# Tuning a minibinder against a bacterial CENP-V/GFA protein

Our starting design is a 63-residue minibinder with three helices and a short tail. Its target is a bacterial CENP-V/GFA domain-containing protein. Every structure and outcome here is a model's prediction, plausible but untested by experiment.

Target sequence: MNWNTTCHCGAVSVRLAKAPEEIAECNCSLCFSHGILWSYMSPRDVVIEGATRTYNRADRENPNSDLHFCATCGCTTHWSATAGLIERMGGEVDMMGVNMRLFDPAQLSGLKLSFPDGRGWSGEGPWGYAREHEVMR

Starting design: GKALERKRIKIIKKYLLDHGFSKKYAEDAYKKMMELLETDPEAYRKFKQEIYKRIVHFPGKNN

This is the structural model for those sequences.
Amino acid sequence: MNWNTTCHCGAVSVRLAKAPEEIAECNCSLCFSHGILWSYMSPRDVVIEGATRTYNRADRENPNSDLHFCATCGCTTHWSATAGLIERMGGEVDMMGVNMRLFDPAQLSGLKLSFPDGRGWSGEGPWGYAREHEVMR
Amino acid sequence: GKALERKRIKIIKKYLLDHGFSKKYAEDAYKKMMELLETDPEAYRKFKQEIYKRIVHFPGKNN
């Protein structure tokens, strides 16, 4: 199965070298407001081509991630570690996130779906929230 | 090398302690990363990614 897709307008392409194992719907305010489904992987396994712009969390003093989106149609494509996070971690962060909403929903069928509780996690213990048939809590 | 990675593991532990993660979580993460670095480098990389997911998404003091 080929893991290739584009943003809605086609200007940005995304290619994955490996099948994703899990899809994550984080409920933190940034992820919720953008409606993102993440898959996490090494940047060496992802090829992004085309013009993107970035949002560097204006609400944080030392943000850990840059959110990328297509410069033409606005589709969120991926997040990457900021230069600041890379420096704080001693020069390397071998992880990025790809927005799986860009893939055909049928291609995602059967993948494990997880719900990281970025909004309310205490800093220890289980890291999930419950999804119900109502607006997320 | 491994010496550089051991230094990185110590940096990660300090970051966790300084950014709202519990002491138990930070200590458990440190121990597991040190063990995996020696015994299973691929599992080490995967486990480290799990830590980074929390660092990026947890809304603590810095995120």

The binder's third helix supplies much of the interface, lying against target Y40, W79, M95 and W127. The first helix meets the target around M89 and E92. The loop after it, the second helix and the tail gather around the target loop bearing W121.

Each mutant is built on the best design so far, the current lead, and compared with it. Residues belong to the binder unless marked as the target's.

## 1. Y15W/F58Y

Per the model, Y15W/F58Y probably lowers affinity. In the first helix, W15 still rests on target M89 but loses the hydrogen bond that tyrosine makes to target N64. In the tail, Y58 keeps phenylalanine's contacts. The missing bond is a plausible cause, though neither replacement is tested alone.

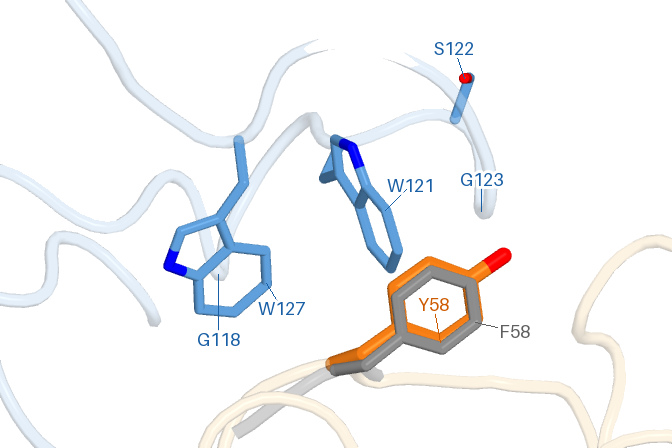
F58Y beside target W121, S122 and G123, with the old side chain in gray, the new one in orange and target residues in blue. In every panel, a dashed line is a polar contact in that particular model; the discussion ignores those that don't recur across predictions.

## 2. S22M

The S22M mutant is predicted to bind about as strongly as the current lead. This loop residue gives up its hydrogen bond to target E124, but keeps its backbone bond to target G123 and adds packing there. The trade appears even, so the starting design stays.

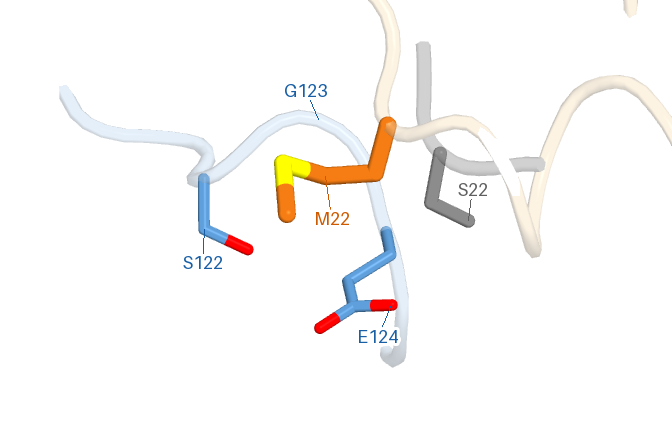
S22M next to target S122, G123 and E124.

## 3. P59E

The model marks P59E as affinity-enhancing. Proline in the tail simply leans on target G118. Glutamate reaches target C28 and S29, hydrogen bonding to the serine's side chain and backbone. It also has the backbone NH that proline lacks, which may explain a new backbone bond to target G118. This mutant becomes the current lead.

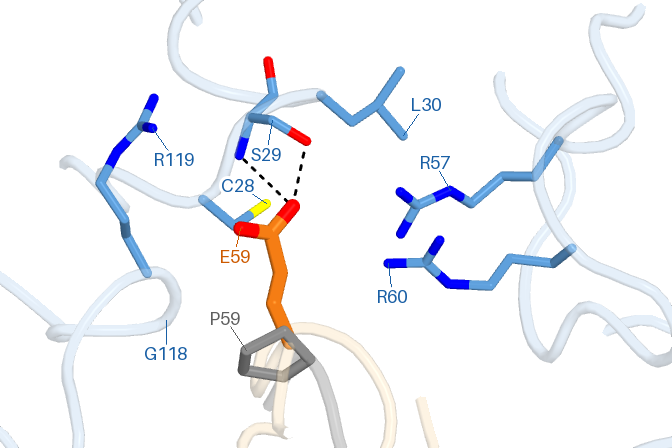
P59E with target C28, S29 and G118.

## 4. S22N/K53Y/R54Y

Modelling S22N/K53Y/R54Y suggests poorer binding. N22 loses the hydrogen bonds to target G123 and E124. In the third helix, Y53 leaves target M95 and gains target C26, P116 and G118, while Y54 keeps target W121 but loses W127. The new aromatic contacts apparently fail to cover the losses, though no single replacement can be blamed.

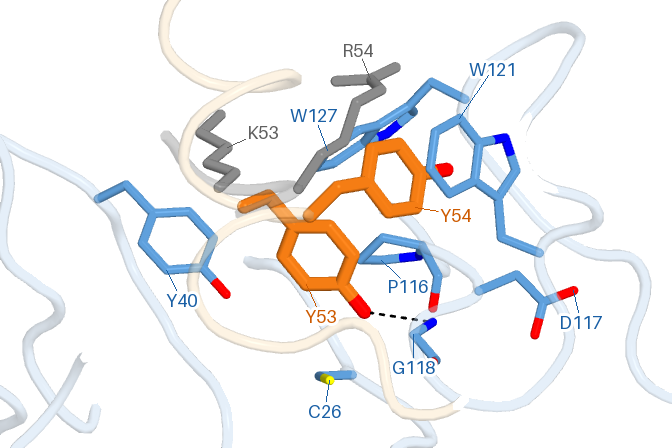
K53Y and R54Y among target C26, Y40, G118, W121 and W127.

## 5. I11K/Q49W

With I11K/Q49W, predicted binding moves upward. Q49, in the third helix, touches only target M95. Tryptophan spreads across target Y40, M41, S42, D94 and M95 and hydrogen bonds to that aspartate. In the first helix, K11 keeps contact with target M89 and adds G90. The broad ring looks well suited to its patch, but either replacement could drive the gain. Both are carried forward.

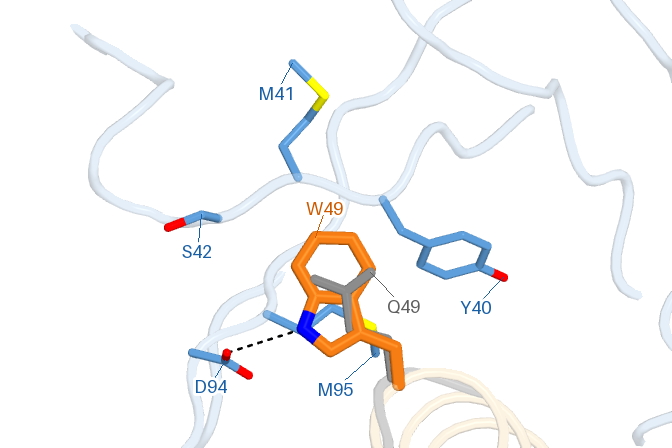
Q49W against target Y40, M41, S42, D94 and M95.

## 6. F58H/E59D

According to the model, F58H/E59D probably leaves affinity about where it is. H58 trades packing against target G123 and W127 for a hydrogen bond to the backbone of target W121. D59 preserves the bonds to target S29 and G118, suggesting that a shorter acid can do the same job. The current lead stands.

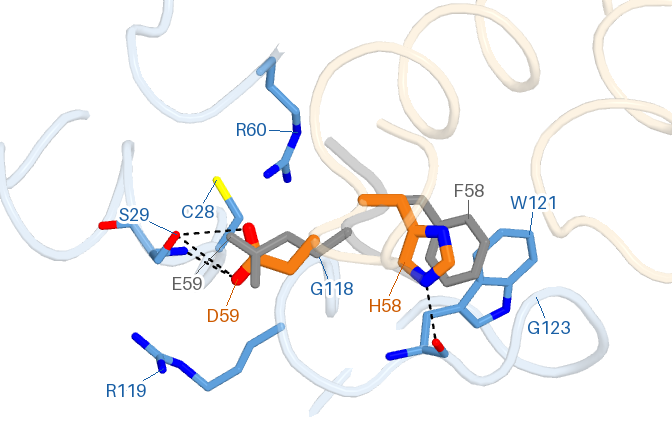
F58H and E59D near target S29, G118, R119 and W121.

## 7. F58T

On evaluation, F58T is expected to bind about as well as the current lead. Threonine still touches target W121 and hydrogen bonds to target W127, while S22 loses its backbone bond to target G123. An aromatic ring seems optional here, but with no gain, F58 stays.

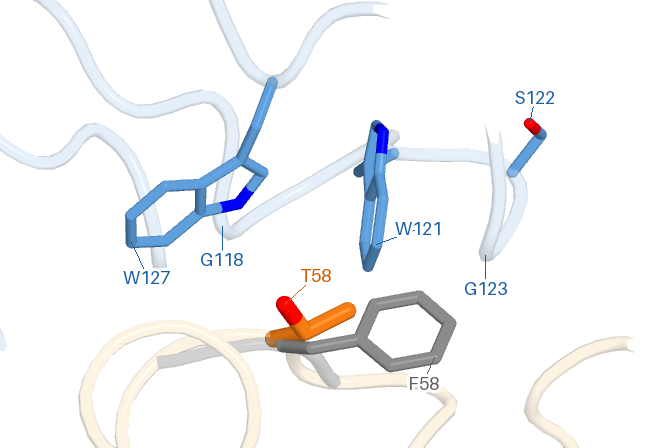
F58T beside target W121, G123 and W127.

## 8. R8E/W49Q

The prediction for R8E/W49Q is affinity-neutral. Reversing the charge at position 8, in the first helix, removes a salt bridge to target E92 and a hydrogen bond to target G90. Q49 retreats to target M95 alone. The contacts don't explain why these losses cost so little, which is a reason not to credit W49 alone for the earlier gain. Neither replacement is kept.

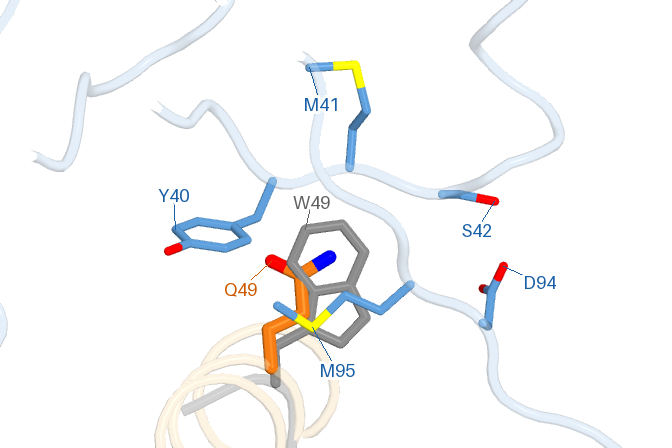
W49Q with target Y40, D94 and M95.

## 9. R8M/Y25F/R54G

Calculations on R8M/Y25F/R54G point to weaker binding. M8 exchanges the salt bridge for packing against target M89 and G91. F25, in the second helix, loses target E124, and G54 gives up nearly all contact with target W121 and W127. Glycine may also loosen the third helix, though its effect is not isolated.

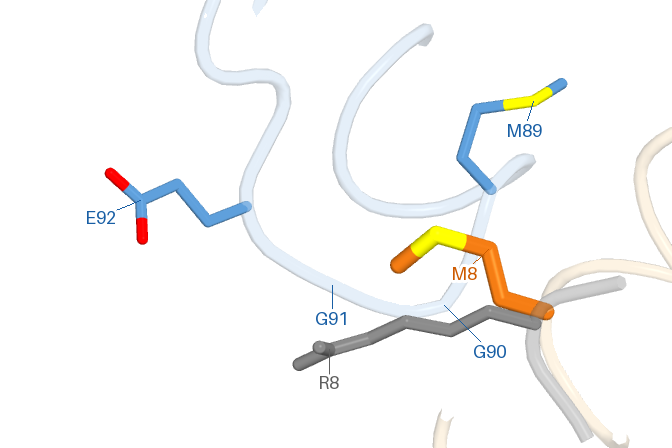
R8M alongside target M89, G90, G91 and E92.

## 10. I55K

I55K sends predicted binding sharply downward. This third-helix residue still contacts target M89 and keeps its backbone bond to target N64, so its own contacts don't explain the drop. Elsewhere, K53 loses a salt bridge to target E22. One reading is that lysine pays heavily for bringing a charge into a spot suited to a hydrophobic side chain.

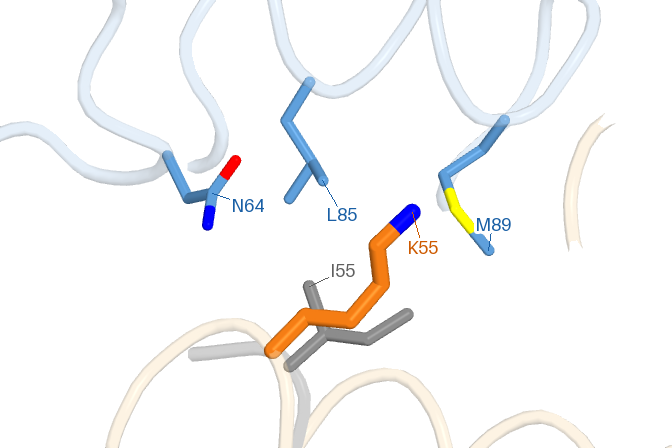
I55K near target N64, L85 and M89.

## 11. Y44L/G60K/K61L

Per the model, Y44L/G60K/K61L probably boosts affinity. None of the original residues has a lasting contact with the target, and L44, in the third helix, still has none. In the tail, K60 grazes target R119, G120 and W121, and the backbone of L61 hydrogen bonds to target R60. R45 also settles against target D94.

The benefit may be indirect, through how the helix and tail sit, and cannot be assigned to one replacement. All three enter the current lead.

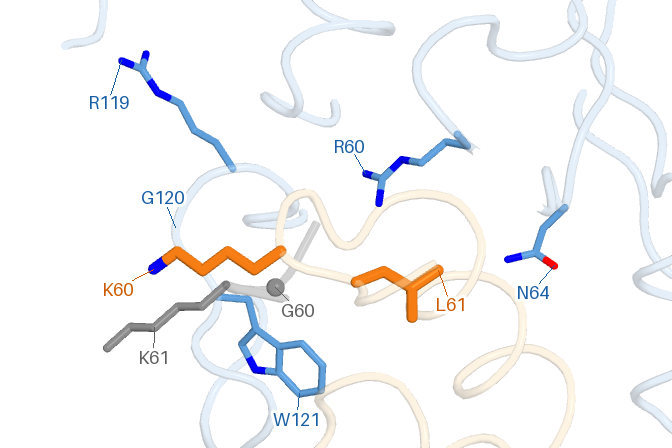
G60K and K61L with target R60, R119, G120 and W121.

## 12. Y15M

The Y15M mutant is predicted to bind far more weakly than the current lead. Methionine preserves packing against target R88 and M89 but loses the hydrogen bond to target N64, which H19 picks up. S22 and Y25 also lose packing against target E124. Tyrosine's ring and hydroxyl may therefore help seat the binder beyond their immediate neighbours.

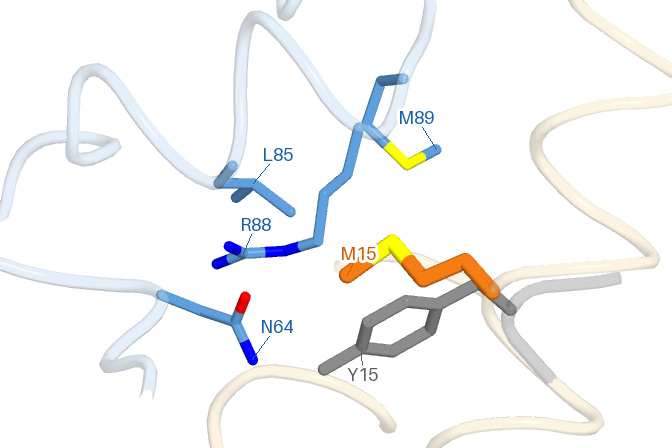
Y15M among target N64, L85, R88 and M89.

## 13. F58G

The model classes F58G as roughly affinity-neutral. Removing the ring ends its packing against target W121, S122 and G123, and the tail loses hydrogen bonds to target R60. New contacts from H57, E59 and K60 may compensate. F58 is retained, although its side chain appears dispensable.

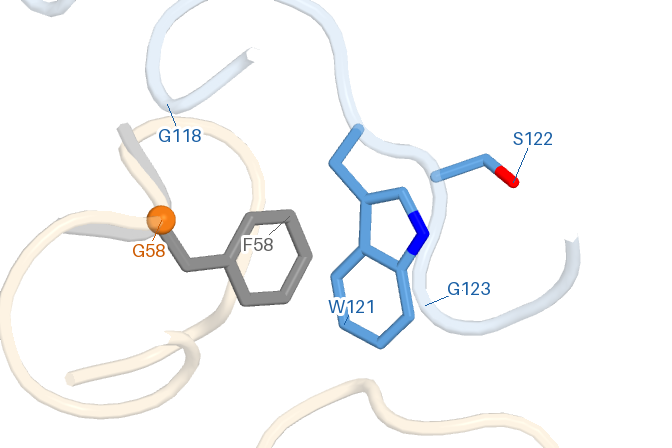
F58G next to target G118, W121, S122 and G123.

## 14. R8N/Y25L/K53R

Modelling R8N/Y25L/K53R suggests much poorer binding. N8 bonds to the backbone of target M89 but loses the salt bridge to target E92, and L25 loses target E124. R53 keeps lysine's packing and adds a salt bridge to target E22, which does not rescue the mutant. As in mutant 9, a decline accompanies the loss of Y25, without proving it responsible.

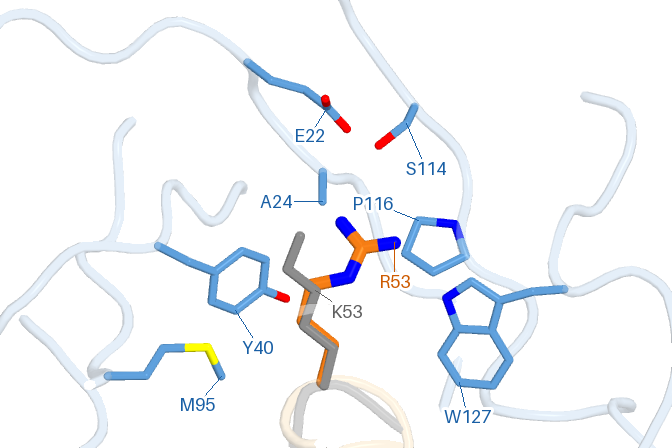
K53R with target E22, Y40 and M95.

## 15. R8F/S22D/Y52L

For R8F/S22D/Y52L, computed binding falls steeply. In the third helix, L52 keeps target V93 and M95 but loses target M89 and tyrosine's hydrogen bond to the backbone of target E92. F8 cannot form arginine's salt bridge, and D22 puts a negative charge beside target E124. Any of these could contribute.

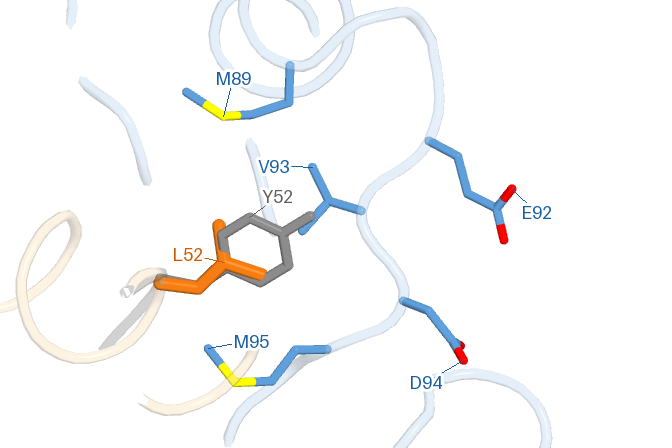
Y52L against target M89, E92, V93 and M95.

## 16. V56F/F58Q/E59P

The model indicates that V56F/F58Q/E59P probably reduces affinity. In the third helix, F56 keeps target W79 and adds S65, while Q58 only brushes the target. P59 packs along the target's W121 loop but forfeits the hydrogen bonds to target S29, R60 and G118. Undoing the helpful P59E replacement is a likely cause, though extra bulk at 56 may matter too.

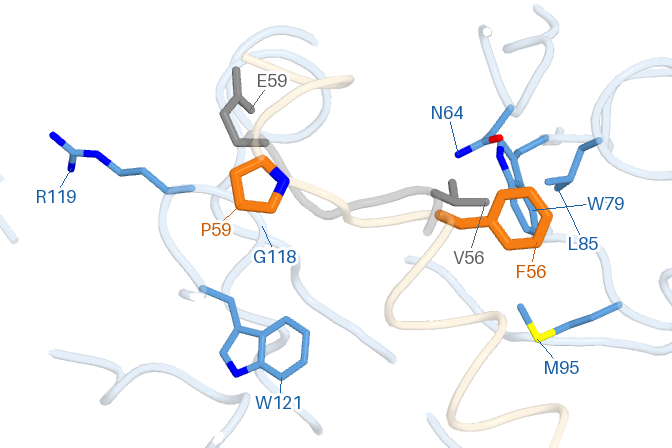
V56F and E59P near target W79, G118, R119 and W121.

## 17. N63D

Once evaluated, N63D is expected to bind about as strongly as the current lead. The terminal residue loses its hydrogen bond to target R60 but still packs there and bonds to the backbones of target E61 and N62. Either side chain seems adequate, and N63 stays.

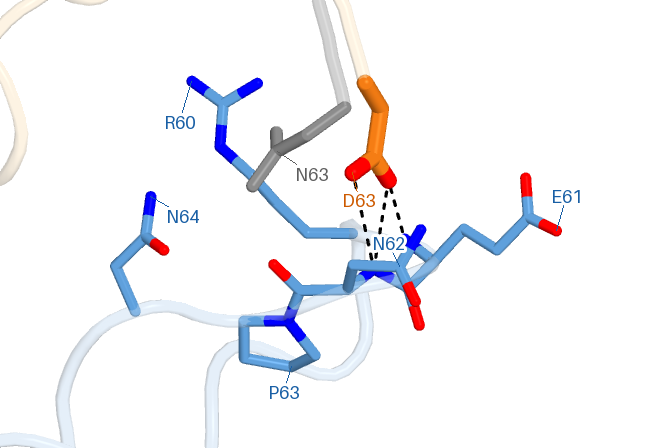
N63D beside target R60, E61 and N62.

## 18. Y15E/W49L

The prediction for Y15E/W49L is strongly affinity-reducing. E15 gains a salt bridge to target R88 but loses the hydrogen bond to target N64. L49 covers only target Y40 and M95. Since Y15M alone is costly and mutant 8 tolerates losing W49, position 15 is the likelier source of the drop.

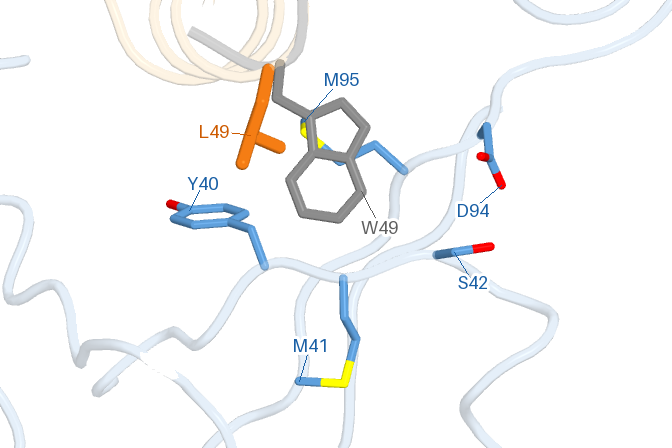
W49L with target Y40, S42, D94 and M95.

## The final design

The best design is mutant 11, which carries I11K/Y44L/Q49W/P59E/G60K/K61L. It is predicted to bind far better than the starting design, and the model is confident in its interface.

Final sequence: GKALERKRIKKIKKYLLDHGFSKKYAEDAYKKMMELLETDPEALRKFKWEIYKRIVHFEKLNN

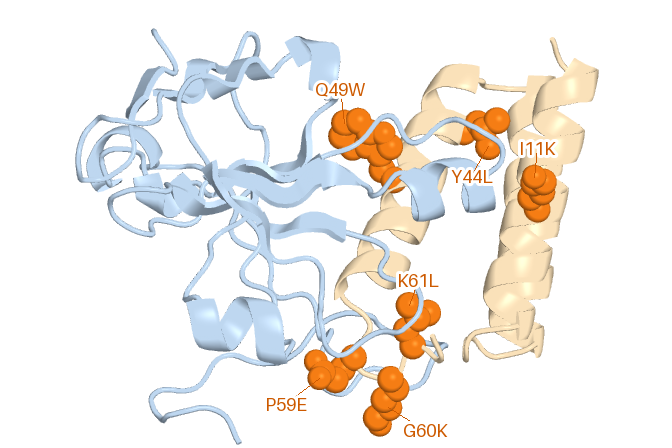
The final complex, with the target in pale blue, the binder in pale orange and side chains that differ from the start as orange spheres.

## What this target wants

The predictions favor tyrosine at 15 and a hydrophobic residue such as isoleucine at 55, both beside target N64 and M89. At 59 they favor an acid that can hydrogen bond to target S29 while its backbone engages target G118. These positions have the clearest support, because each is tested alone.

Grouped replacements give softer support for keeping Y25 and R54 against target W121, and Y52 against target M89, V93 and M95. K11 with W49, and L44 with K60 and L61, help as sets. R8 and W49 make conspicuous contacts yet can be replaced together at little predicted cost. Position 58 accepts side chains as different as histidine and threonine, or none at all, while 22 tolerates methionine and 63 aspartate.

The predictions argue against lysine at 55, proline at 59 and replacements at 15 that sacrifice the hydrogen bond to target N64. They also caution against giving up the interface tyrosines, even in a mutant that gains a salt bridge.